Side-chain changes in a minibinder against a Panagrolaimus VWFA domain

The target is a VWFA domain-containing protein from the nematode Panagrolaimus, and the sequence used here may represent only one domain of it. The binder is a 64-residue miniprotein.

Target sequence: MSTVTDMPYLPCQSWISFSYDDSYALENANYRAQMSFISSAITNINYPDRLRVNGVFTNVASFNSHQTISQMQAEIISVQQTAISYSLLQEFGNLLTDVKTIENNQNWTIGALIFISDTSDSALANANIFFSQLPPSVKITFVLLGPTTESTKLTQFSTNFIYWKDFSQPQPDSWDTLSYAAFGCQQ

Starting binder sequence: MKKRTLTVGSVPAENVAEIIAAADRFFDARDALPPEIKPRITSSRVRYDPETGRYSFIIEYEED

Modelled complex:
């Protein structure tokens, strides 16, 4: 008899999505730092079927993947940086398609972190096409990778920003105070 | 268990609404099935081909 089904949801009762930046806009060392951080950030999330971790091009886990956290962490560390360019349209499209796979309407918030190293016009082109289809339960937080990203170009999509300007730091700026809301939790 | 892939597209940016609608029809048809025969989605994504400027919707799933 298992008691796992009685455990509270950690950090809270939400769907959690990491949309990582696997584009060549991000230097490979910084891509690896991003992936190491994501692997660490999911360590204490339980009920892993509610967790999504996918990039512009590569896939680690969609919702209801039936993977364990350890299996996801192993794949996160090994997955290759393969996207020739960053595309927010593709990040939103990939997120939308995974959100559509959620079969029941439990009305949970979907805490969606989107990592982005390229905020040029071409990287953001047509993003509204899929963004406009996201249900209101999706709460977007951008993790701005590096010193050249321009948060002001993203405000039509979300004003929730986490900055990671210095990759010698093991995690984004203010992560400990901002992650709860980014995971879709009520404060 | 049989693995399958549904690909919708390839369409230019101005036509991506078509692949969204086709994906919705696939998910609506799946959600209407009894649980015991309902395909299990293992991956779903949009792919962009920068050489052609075209988008595809790709669903991977398993069924008995």
């Amino acid at each position: 008899m298992s008691t796992v089904t009685d455990m509270p949801y950690l950090p809270c009762q939400s769907w959690i999505s990491f949309s990582y930046d696997d584009s060549y806009a991000l230097e490979n060392a910084n891509y690896r730092a991003q992936m190491s951080f994501i692997s660490s950030a999911i360590t204490n999330i339980n009920y892993p079927d509610r967790l999504r971790v996918n990039g512009v091009f590569t896939n680690v886990a969609s919702f209801n993947s039936h993977q364990t956290i350890s299996q996801m962490q192993a794949e996160i560390i090994s997955v290759q940086q393969t996207a020739i360019s960053y595309s927010l349209l593709q990040e939103f499209g990939n997120l939308l398609t995974d959100v559509k796979t959620i079969e029941n309407n439990q009305n949970w918030t979907i805490g969606a972190l989107i990592f982005i190293s390229d905020t040029s016009d071409s990287a953001l082109a047509n993003a509204n096409i899929f963004f406009s289809q996201l249900p209101p339960s999706v709460k977007i937080t951008f993790v701005l990778l590096g010193p050249t990203t321009e948060s002001t170009k993203l405000t039509q999509f979300s004003t929730n920003f986490i900055y990671w300007k210095d990759f010698s730091q093991p995690q984004p700026d203010s992560w400990d105070t901002l992650s709860y809301a980014a995971f879709g939790c009520q404060q | 268990m049989k693995k399958r892939t549904l690909t919708v597209g390839s369409v230019p940016a101005e036509n991506v609404a078509e692949i969204i609608a086709a994906a919705d029809r696939f998910f609506d048809a799946r959600d209407a099935l009894p649980p015991e025969i309902k395909p299990r989605i293992t991956s779903s994504r949009v792919r962009y081909d920068p050489e052609t400027g075209r988008y595809s919707f790709i669903i991977e799933y398993e069924e008995d």

The site considered on the target combines a helical surface, spanning L89 to T101 and including I129, F130 and Q133, with loop residues from G55 to H66 and at E103. All structures and binding effects below are computed rather than measured, and they may be mistaken. Each design is compared with the reference, the best design up to that point. The first reference is the starting binder, for which the modelling finds no reliable binding pose.

As a result of V16->F, in the binder's first helix, affinity toward the target is predicted to fall. Phenylalanine offers more hydrophobic surface than valine, but neither version settles convincingly on the target, so the loss cannot be traced to a contact. The change is discarded.

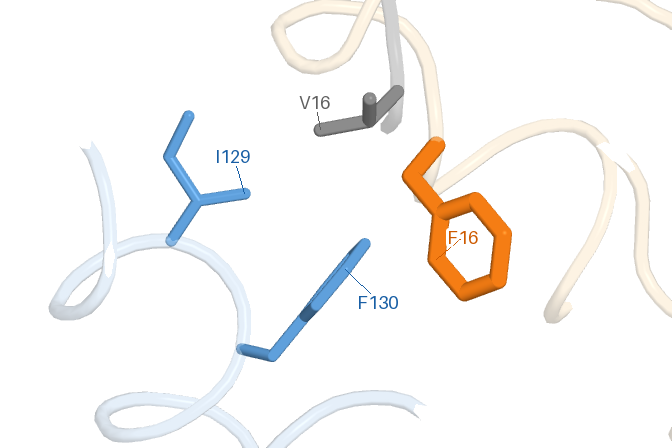
V16->F near target I129 and F130, with the old side chain in gray, the new one in orange and target residues in blue. These views use one predicted model apiece and draw its polar contacts as dashes; the text follows the consensus of the predictions, so the two can differ.

Should S44->Q be adopted in the binder's second strand, the target is expected to be held more weakly. The longer polar side chain leaves the placement as uncertain as before, and there are no dependable contacts to explain the difference. Serine stays.

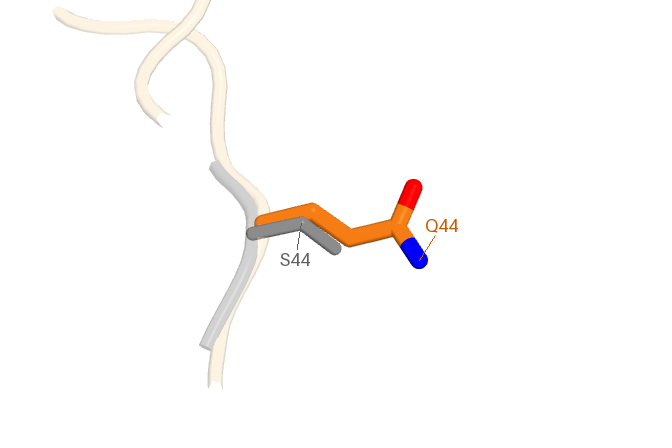
S44->Q, with the old binder laid onto the new pose and no target residue close enough to draw.

If the binder is edited by R47->I, further along that strand, it is predicted to bind less strongly. A positive charge gives way to a branched hydrocarbon of the kind strands accommodate well, yet the pose remains unresolved and the cause unclear. The reference is unchanged.

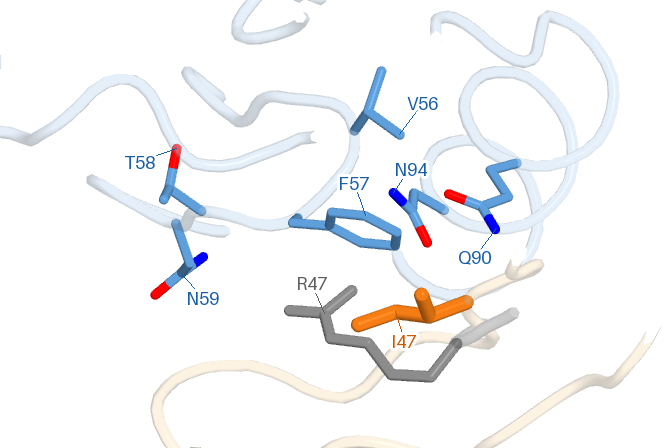
R47->I with target V56, F57, T58, N59, Q90 and N94.

As a result of V16->I, a smaller enlargement of the helical valine, computed affinity is lost. Again no trustworthy pose emerges, so the result says little about what this position needs in a docked binder. Valine is retained.

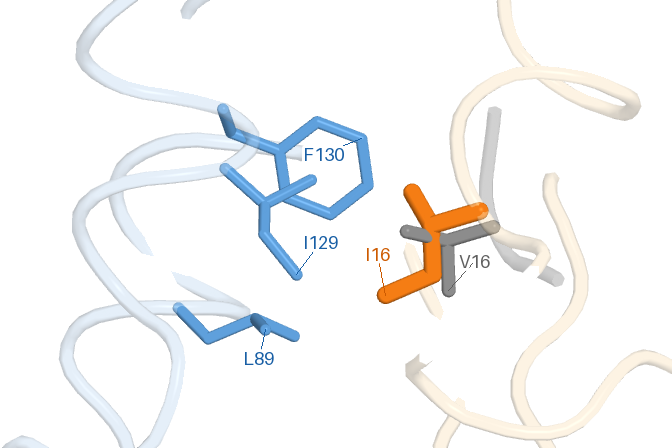
V16->I with target L89, I129 and F130.

Should R45->M be adopted in the second strand, the target is predicted to be held more tightly. A well-defined pose now appears, in which M45 rests against target F57 and N94. Methionine is long and flexible like arginine but uncharged, so it can probably nestle beside the aromatic ring without the cost of stripping water from a charge. This design becomes the reference.

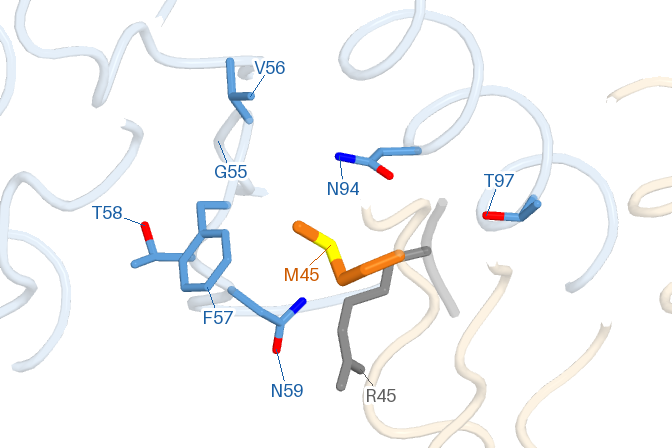
R45->M with target G55, V56, F57, T58, N59, N94 and T97.

If the binder is edited by F27->S, in the first helix, it is predicted to bind far less strongly. The ring of F27 lies against target K100 and T101, whose side chains offer nonpolar carbon despite their polar groups. With serine the pose is no longer reliable, which suggests that this hydrophobic cover helps hold the complex together. F27 is kept.

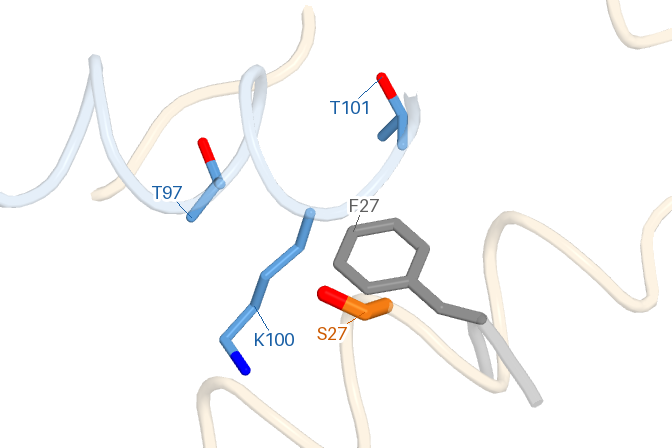
F27->S with target T97, K100 and T101.

As a result of F57->A, in the binder's third strand, much of the predicted affinity is lost. The binder's F57 leans on target T97, whereas the alanine design has no dependable placement. A lone methyl group probably leaves a gap, either against the threonine or between the binder's own sheet and helix. The change is not carried forward.

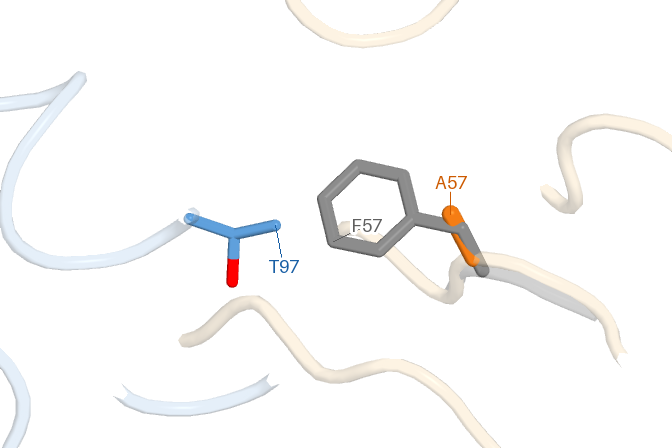
Binder F57->A beside target T97, with the variant laid onto the earlier design's pose.

Should A23->M be adopted in the first helix, the target is expected to be held much more tightly. Alanine makes no lasting contact, while methionine reaches target L96, T97, K100 and F130, apparently filling a largely nonpolar hollow. The surrounding interface adjusts as well. Binder R30 and R40 gain hydrogen bonds to the backbone of target K100 and N64, respectively, and binder S44 settles against T97, while binder V16 leaves I129 and binder I20 leaves L96. The new reference carries both M23 and M45.

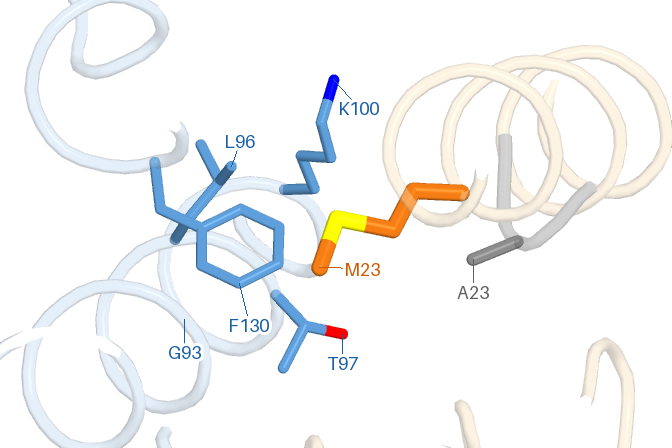
A23->M with target G93, L96, T97, K100 and F130.

If the binder is edited by Y55->F, in the third strand, it is predicted to bind far less strongly. Tyrosine sits against target L89 and Q90, whereas phenylalanine keeps L89 but exchanges Q90 for F130. Binder V16 regains I129, and binder R30 loses its hydrogen bond to the K100 backbone. No hydrogen bond to the target is seen for the tyrosine hydroxyl, but it may suit the polar surroundings of Q90 and keep the ring from sliding toward the hydrophobic patch. Y55 is retained.

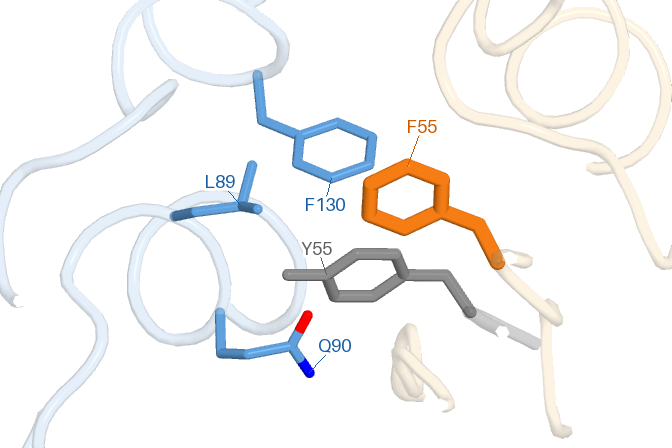
Binder Y55->F with target L89, Q90 and F130.

As a result of I20->L, in the first helix, predicted affinity is neither appreciably gained nor lost. Isoleucine contacts target I129, F130 and Q133, and leucine keeps F130 and Q133. An aliphatic side chain of this size seems to serve with either branching pattern. The reference keeps isoleucine.

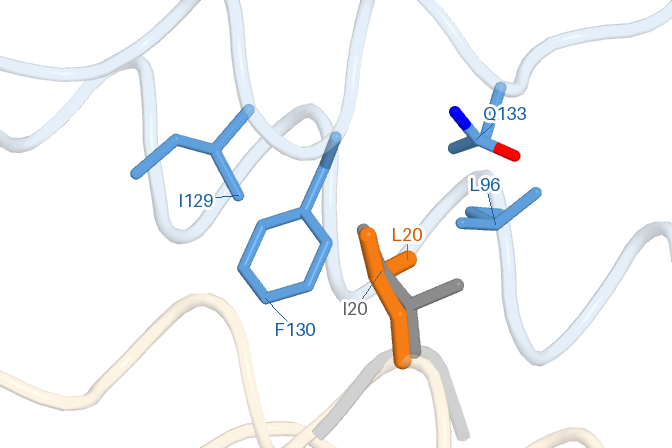
I20->L with target L96, I129, F130 and Q133.

Should A17->V be adopted, about one helical turn away, the target is expected to be held about equally tightly. Alanine only grazes target I129, and valine makes firmer contact with it. At this rim of the interface the added burial may be too small to matter, or may be offset by valine's poorer fit to a helix. Alanine stays.

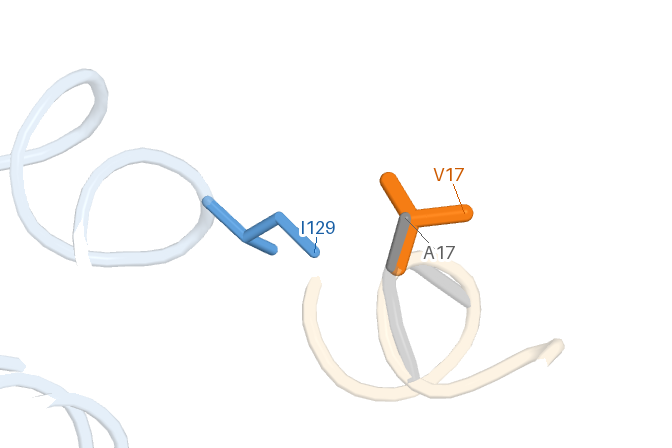
A17->V with target I129.

If the binder is edited by R47->F, in the second strand, it is predicted to bind about as strongly. Arginine lies along target F57 and donates a hydrogen bond to its backbone. Phenylalanine preserves the packing but cannot form that bond, while binder T42 gains a backbone hydrogen bond to target S62. These differences plausibly cancel, and the reference keeps R47.

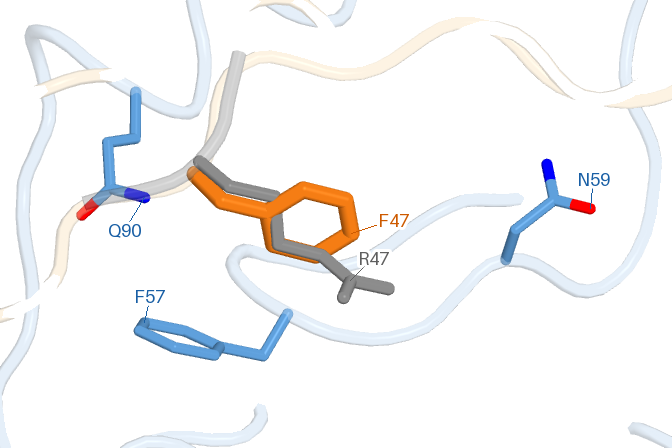
R47->F with target F57, N59 and Q90.

As a result of S43->A, in the same strand, computed affinity is essentially unchanged. Serine only brushes target N59 and S62, and alanine still brushes S62. The hydroxyl seems to contribute little beside this loop, and the change is not adopted.

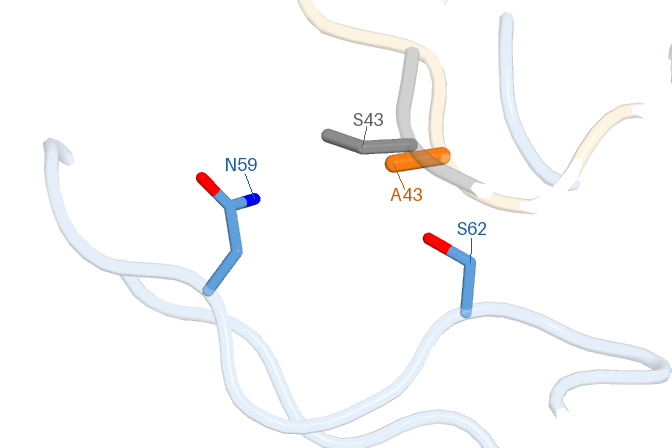
S43->A with target N59 and S62.

Should Y48->E be adopted, also in the second strand, the target is predicted to be held far more weakly. Tyrosine makes only glancing contact with target Q90, whereas glutamate packs against it and forms a backbone hydrogen bond with it. However, binder V46 loses its own backbone bond to Q90 and binder R40 loses its bond to target N64, although binder V16 picks up I129. The strand appears to shift, so that a local gain comes at the expense of its wider fit. Y48 remains.

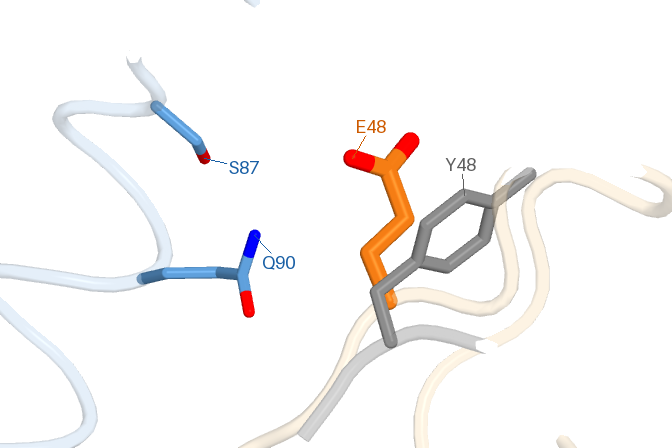
Y48->E with target S87 and Q90.

If the binder is edited by F57->L, in the third strand, it is predicted to bind more strongly. Leucine packs against target T97 as phenylalanine does, and binder S44 loses a hydrogen bond to target D98, so the contacts alone do not explain the gain. Taken with the alanine design, the result suggests that the position needs hydrophobic bulk, and that leucine fits the space better than a rigid ring. This design becomes the reference, with L57 joining the two methionines.

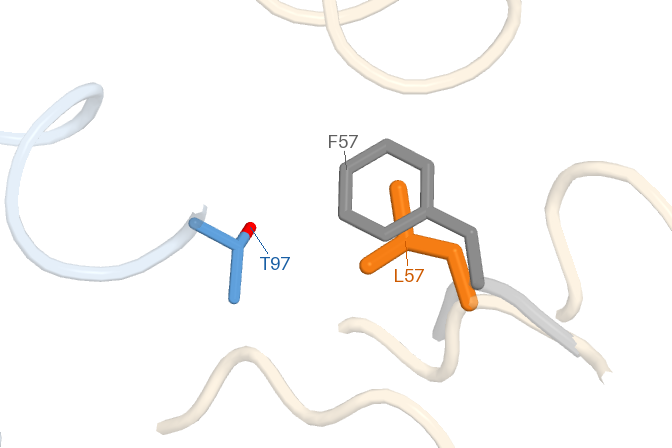
Binder F57->L with target T97.

As a result of S44->W, in the second strand, predicted affinity drops sharply. Serine packs against target T97 and hydrogen bonds to it. Tryptophan also bonds to T97 and extends its packing to T101, but binder M23 loses target F130, and binder R30 loses both its bond to the K100 backbone and its salt bridge with E103. The large indole probably pushes the binder's helix out of position. Serine is kept.

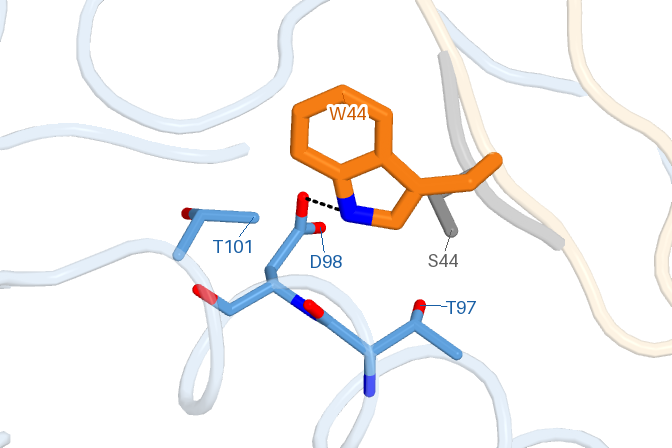
S44->W with target T97, D98 and T101.

Should R30->Y be adopted in the first helix, the target is expected to be held about equally tightly. Arginine hydrogen bonds to the backbone of target K100, and both packs and pairs its charge with E103. Tyrosine makes no persistent contact, and the salt bridge from binder K38 to E103 also disappears. Such polar interactions may bring little net benefit because water competes for them. The reference stands.

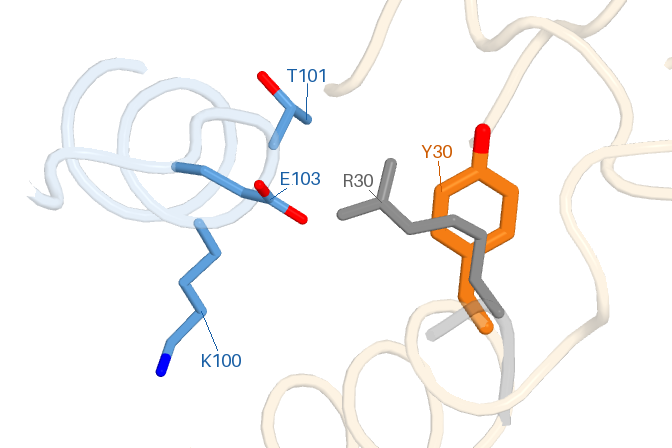
R30->Y with target K100, T101 and E103.

The best design overall is therefore A23->M/R45->M/F57->L, which has a confidently modelled interface and is predicted to bind far more strongly than the starting binder.

Final binder sequence: MKKRTLTVGSVPAENVAEIIAAMDRFFDARDALPPEIKPRITSSMVRYDPETGRYSLIIEYEED

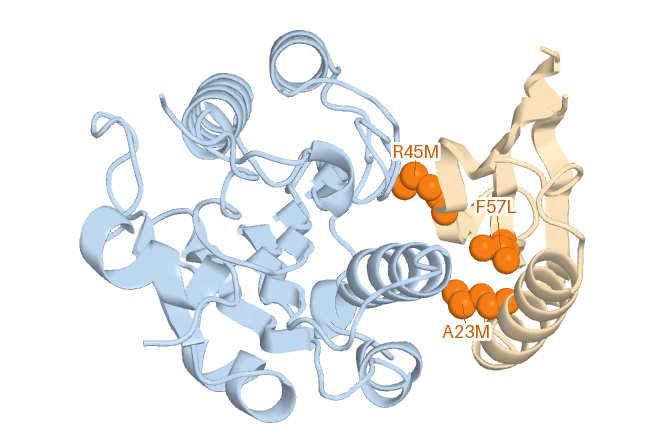
The final complex, with the target in pale blue, the binder in pale orange and the side chains that differ from the start as orange spheres.

For this target, the predictions favor a binder that covers the helical surface with well-fitted nonpolar side chains. On the binder's helix, position 23 calls for a long, flexible residue such as methionine to reach target L96, T97, K100 and F130, and position 27 for a large hydrophobe over K100 and T101. Binder V16, I19 and I20 complete the cover around target F130. On the binder's sheet, the favored residues are methionine at 45 against target F57 and N94, tyrosine at 55 beside L89 and Q90, and leucine at 57 over T97. A small serine at 44 and tyrosine at 48 appear to preserve the fit of the second strand, whose V46 forms backbone hydrogen bonds to target Q90 and N94.

Binder positions 17, 20, 30, 43 and 47 tolerate the substitutions tried in the docked binder with little predicted effect. The changes to avoid are shrinking binder positions 27 or 57 to very small side chains, crowding position 44, removing the hydroxyl at 55 and placing glutamate at 48. In these models, a new local contact is worthwhile only when the rest of the interface stays well seated.